A minibinder for a bacterial nucleotidyltransferase

The starting design is a 91-residue minibinder that lays a strand alongside a strand of its target, a bacterial nucleotidyltransferase, with a helix reaching over the neighboring surface. All the complexes described here are models, and each binding outcome is a prediction drawn from them, not a measurement.

Target sequence: MFQPDFLELLKLLNEEKVEYLIVGGYAVAAHGHPRFTRDLDIWVNPTIQNGKRIVSALDKFGFHSLGLKPGDFTQPDTAIQLGYPPLRVVFVTEMDGLTFKQSYPLRVEREEQNCPIYYIDLISLITNKKSTGREQDLEDAEFLSHMLEEN

Starting binder sequence: RKIIERFEVEVEVDEDDPDLDEDIEDLNEDLEEIYEDVEDEEERERRMIRAIKRLARRLRRRRRGGGRRRRFLAKLLFDDDGRFQFLIIIR

The binder's third strand pairs up through backbone hydrogen bonds, from Phe86, Ile88 and Ile90 to the target's Gly83, Gln81 and Ala79, respectively. Its first helix faces the target's Arg38, Tyr84, Pro85 and Arg88, while its second strand reaches the target's Leu66 and Asp77. Each mutant is compared with the baseline, meaning the best design up to that point.

The first mutant has methionine in place of the binder's Lys75, which hydrogen-bonds to the backbone of target Leu66. The mutation is predicted to be severely damaging. No reliable binding arrangement emerges, so the new contacts cannot be read. Methionine has a similar reach but lacks lysine's charged hydrogen-bond donor, which is probably what matters here.

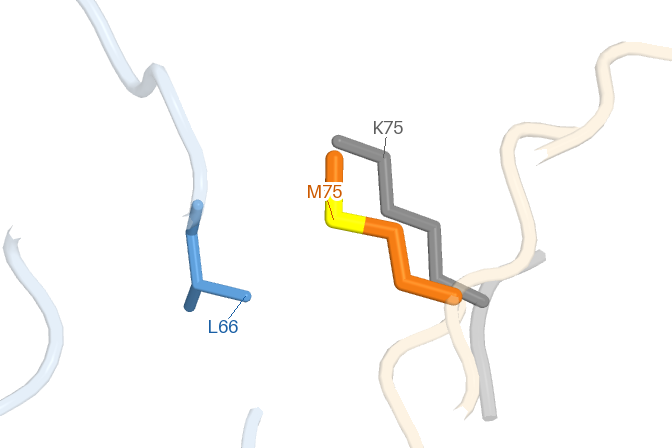
Methionine in place of binder Lys75 near target Leu66, with the old side chain gray, the new one orange and target residues blue. Throughout, dashed lines are the polar contacts of just the one model drawn; the discussion ignores those that don't recur across predictions.

Next come aspartate in place of Glu25 and phenylalanine in place of Leu87. Binder Glu25 forms a salt bridge with target Arg88, close to the like-charged Asp39, and binder Leu87 rests against target Leu82. Together the mutations are predicted to be damaging. The model settles on no dependable complex. A shorter acid may fall short of the arginine, or the ring may crowd the strand pairing, but the effects cannot be separated.

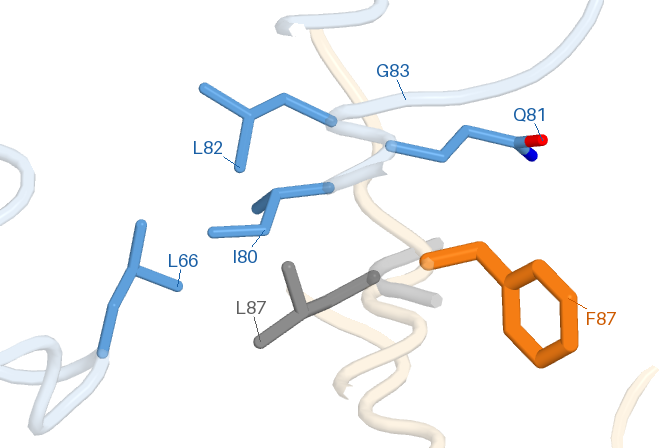
Phenylalanine in place of binder Leu87, with target Leu66, Ile80, Gln81, Leu82 and Gly83.

On the binder's first helix, glutamate goes in place of Tyr35, whose ring lies against target Tyr84. This is predicted to be advantageous, and the mutant becomes the baseline. Glutamate keeps the contact, binder Leu31 now also meets Tyr84, and binder Glu25 is no longer close to target Asp39. A slimmer side chain may let the helix settle more comfortably around the target's tyrosine.

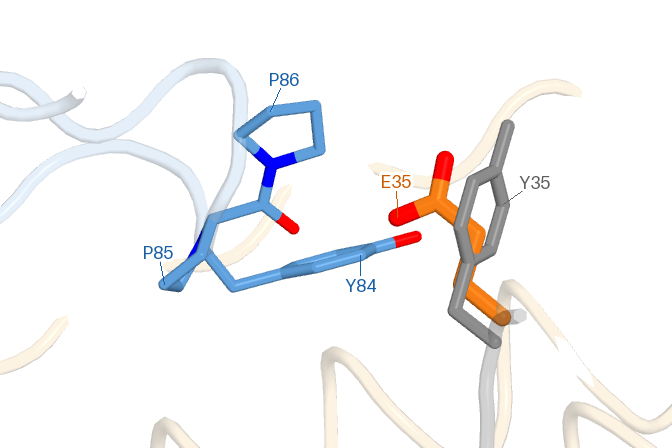
Glutamate in place of binder Tyr35, with target Tyr84, Pro85 and Pro86.

Another mutant combines methionine in place of Ile24 with glutamine in place of Met48. Binder Ile24 only grazes target Gln81 and Arg88, while Met48, on the second helix, touches target Tyr84. Heavy damage is predicted, and there is no trustworthy complex to inspect. Changing these hydrophobic residues could disturb the binder's own core as well as the interface, though neither can be singled out.

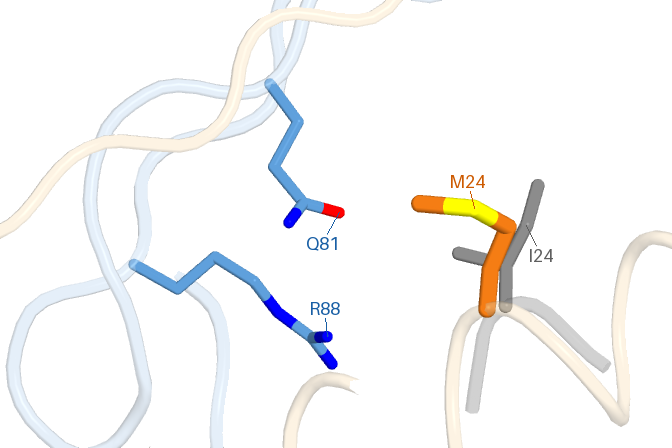
Methionine in place of binder Ile24, with target Gln81 and Arg88.

Near the binder's amino terminus, phenylalanine is tried in place of Ile3, which in this baseline leans on target Ser65. It is predicted to be tolerated, with no real change, and the baseline stays. The ring reaches target Gly62 and Phe63, and the residue makes a backbone hydrogen bond to Ser65. Extra contact at this loop apparently adds little.

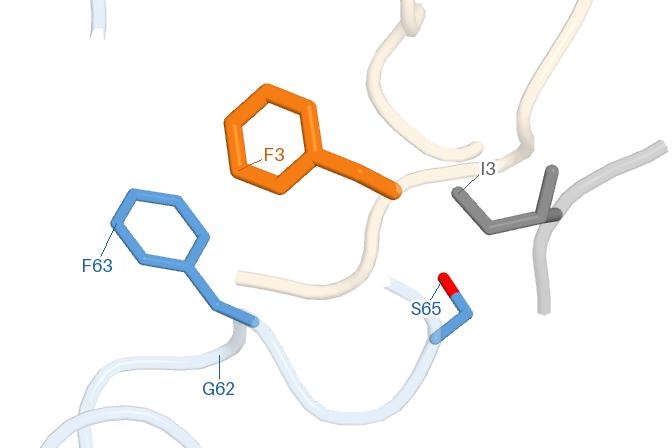
Phenylalanine in place of binder Ile3, with target Gly62, Phe63 and Ser65, the old binder overlaid on the new pose.

Back on the first helix, arginine in place of Glu25 is paired with isoleucine in place of Leu31. The original binder residues engage target Arg88 and Tyr84, respectively. The pair is predicted to be damaging. Neither replacement holds a consistent contact, and binder Asn28 and Leu87 lose touch with target Pro85 and Leu68. Facing an arginine with another positive charge is a plausible cause, but isoleucine's different branching may contribute too.

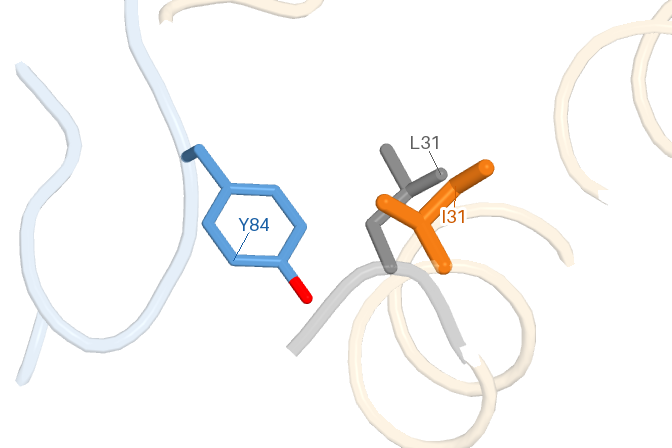
Isoleucine in place of binder Leu31, with target Tyr84.

In the pairing strand, leucine goes in place of binder Phe86, which shares a backbone hydrogen bond with target Gly83 and nestles against Gly83 and Tyr84. The prediction is strongly advantageous, making this the new baseline. Leucine keeps the same bond and the same neighbors, so the contacts do not explain the gain. Perhaps a compact hydrophobic side chain fits beside the tyrosine with less strain than a ring.

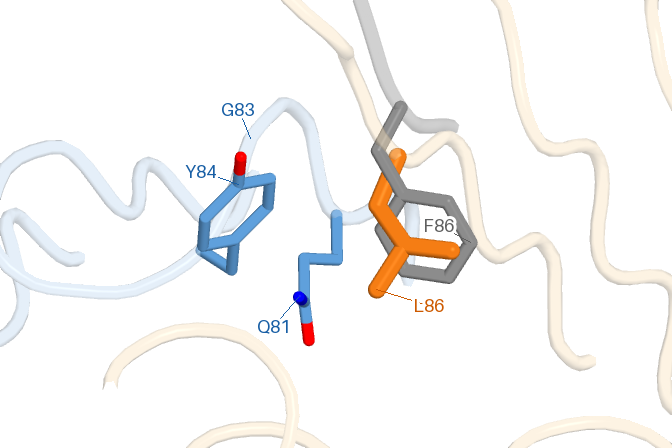
Leucine in place of binder Phe86, with target Gln81, Gly83 and Tyr84.

Methionines are then put in place of both Leu86 and Leu87. In the baseline, binder Leu86 sits against target Gly83 and Tyr84, and Leu87 against target Leu68. The double mutation is predicted to be very damaging. Met86 retains the backbone bond but loses its side-chain packing, while Met87 spreads across target Leu66, Leu68 and Leu82. The lost packing or methionine's greater flexibility could be responsible, and neither position is isolated.

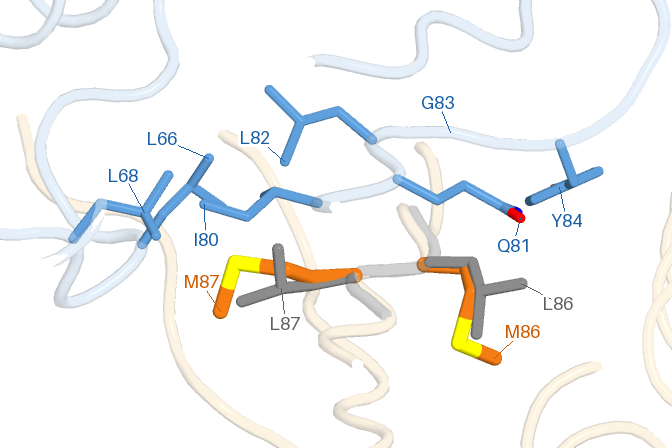
Methionines in place of binder Leu86 and Leu87, with target Leu66, Leu68, Ile80, Gln81, Leu82, Gly83 and Tyr84.

The following mutant carries glutamine in place of Glu32 and valine in place of Phe84. Binder Glu32 forms a salt bridge with target Arg38 and touches Pro85, and binder Phe84 makes a backbone hydrogen bond to target Tyr84. The combination is predicted to be advantageous, and both mutations enter the baseline. Gln32 gives up the salt bridge and lies along target Pro85 and Pro86, while Val84 just brushes Tyr84.

Elsewhere, binder Lys75 and Gln85 pick up hydrogen bonds to the backbones of target Leu66 and Gly62, and binder Leu77 meets target Ser65, although binder Ile3 leaves Leu66. This suggests a better seating of the whole interface, for which neither mutation alone can be credited.

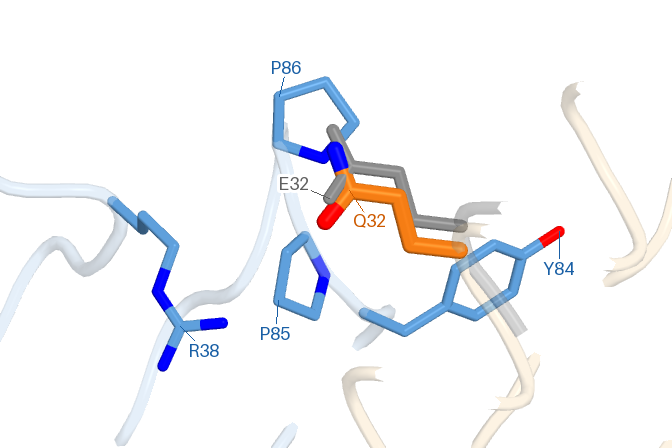
Glutamine in place of binder Glu32, with target Arg38, Tyr84, Pro85 and Pro86.

Glutamate is next tried in place of binder Asp21, a helix residue with no lasting target contact. The change is predicted to be tolerated but brings no gain, so it is not kept. The longer side chain does form a salt bridge with target Arg134. An ion pair at the rim, competing with water, may be worth little.

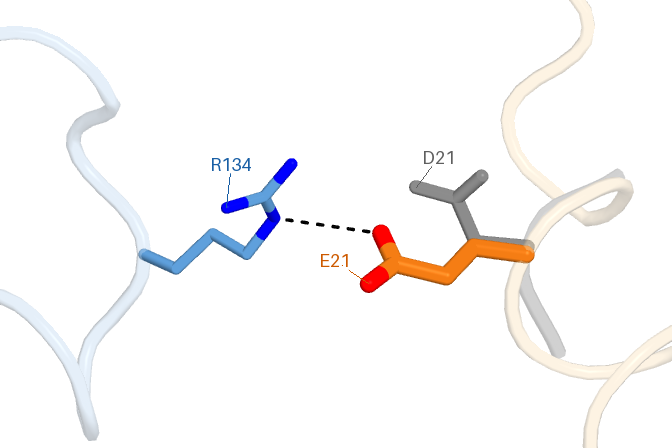
Glutamate in place of binder Asp21, with target Arg134.

Toward the end of the pairing strand, valine goes in place of binder Ile90, whose backbone bonds to that of target Ala79. Predicted binding is essentially unchanged, and the baseline stands. The hydrogen bond survives, as one would expect when both residues suit a strand and the contact runs through the main chain.

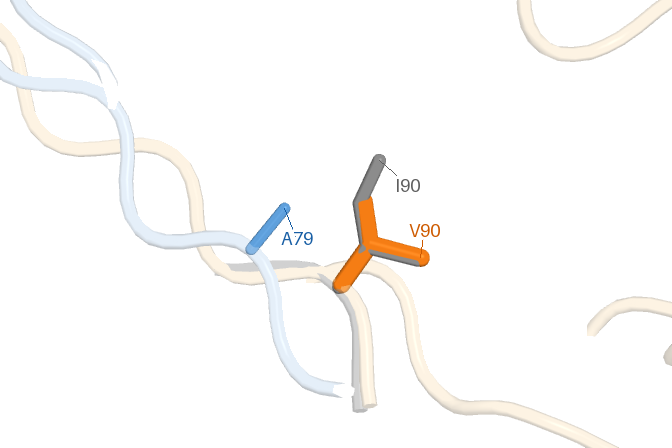
Valine in place of binder Ile90, with target Ala79.

Valine is also tested in place of binder Ile3, which still rests against target Ser65. This is predicted to be tolerated, without displacing the baseline. The shorter side chain only skims the serine. Since larger and smaller residues fare alike, this position probably contributes little.

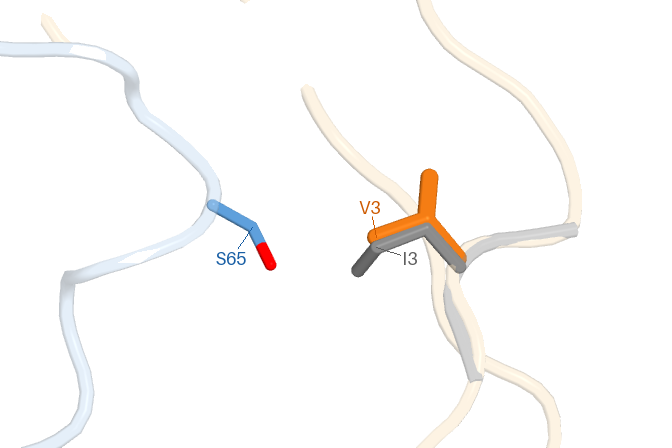
Valine in place of binder Ile3, with target Ser65.

Isoleucine then goes in place of binder Leu87, which now lies against target Leu66 and Leu68. The swap is predicted to be damaging. Isoleucine keeps both neighbors and adds target Leu82, but binder Leu77 loses contact with target Ser65. Branching next to the backbone may shift the surrounding packing. Leucine's particular shape seems to suit this patch, which also fits the paired mutants carrying phenylalanine or methionine here.

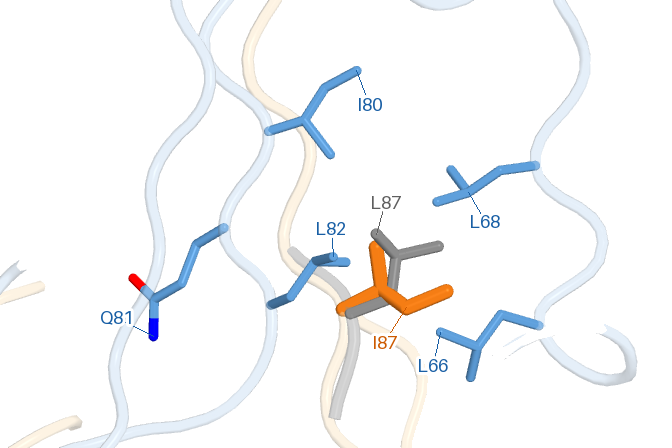
Isoleucine in place of binder Leu87, with target Leu66, Leu68, Ile80, Gln81 and Leu82.

On the second strand, serine is put in place of binder Arg69, which has no regular partner on the target. The model predicts a neutral result, and arginine stays. Serine finds no partner either, so the position probably lies outside the working interface.

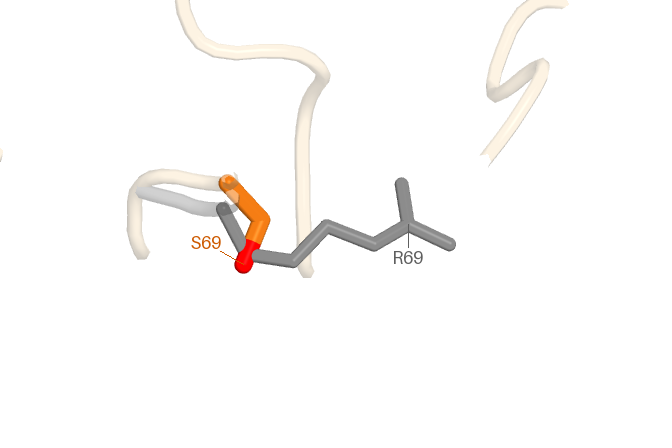
Serine in place of binder Arg69, with no target residue near enough to be drawn.

Isoleucine is tried in place of binder Gln32, which lies along target Pro85 and Pro86. It is predicted to be severely damaging. Contact with Pro85 persists, but that with Pro86 is gone. Glutamate also touched only Pro85, so that loss is unlikely to be the whole explanation. Both glutamate and glutamine are flexible and polar, and a stiff, branched hydrophobic residue may sit poorly on a helix so near target Arg38.

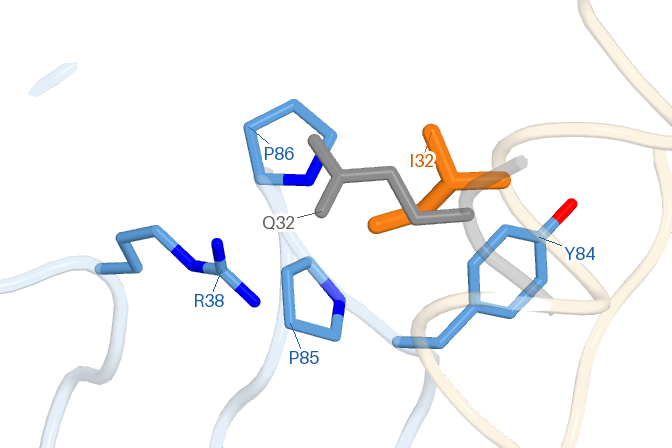
Isoleucine in place of binder Gln32, with target Arg38, Tyr84, Pro85 and Pro86.

The best design overall therefore carries glutamine in place of Glu32, glutamate in place of Tyr35, valine in place of Phe84 and leucine in place of Phe86. It is predicted to bind far better than the starting design, with a confidently modeled interface.

Final binder sequence: RKIIERFEVEVEVDEDDPDLDEDIEDLNEDLQEIEEDVEDEEERERRMIRAIKRLARRLRRRRRGGGRRRRFLAKLLFDDDGRVQLLIIIR

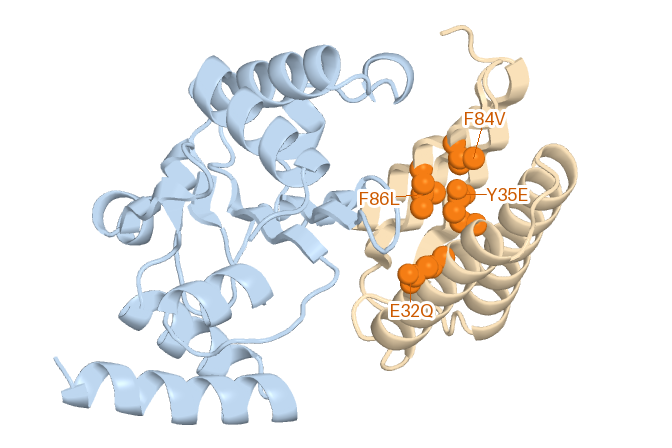
The whole final complex, with the target pale blue, the binder pale orange and side chains that differ from the start as orange spheres.

The predictions favor a binder that pairs its backbone with the target strand from Ala79 to Gly83, with leucine at binder position 86 against target Gly83 and Tyr84, and leucine at 87 against target Leu66 and Leu68. They favor lysine at binder position 75, donating a hydrogen bond to the target's Leu66 backbone. On the helix, they favor glutamate at 35, which in the final model hydrogen-bonds to target Tyr84, and a flexible polar residue at 32 beside the target's prolines. Binder Glu25, which ends up bridging target Arg38 and Arg88 despite again lying near Asp39, looks worth keeping, as do Ile24, Leu31 and Met48, though each was changed only in a pair.

The models argue against aromatic rings at binder positions 35 and 86, methionine at 75, and isoleucine at 32 or 87. Binder positions 3, 21, 69 and 90 accept the changes tried without benefit. For this target, predicted binding seems to depend more on side chains that fit well around the paired strand than on added contacts.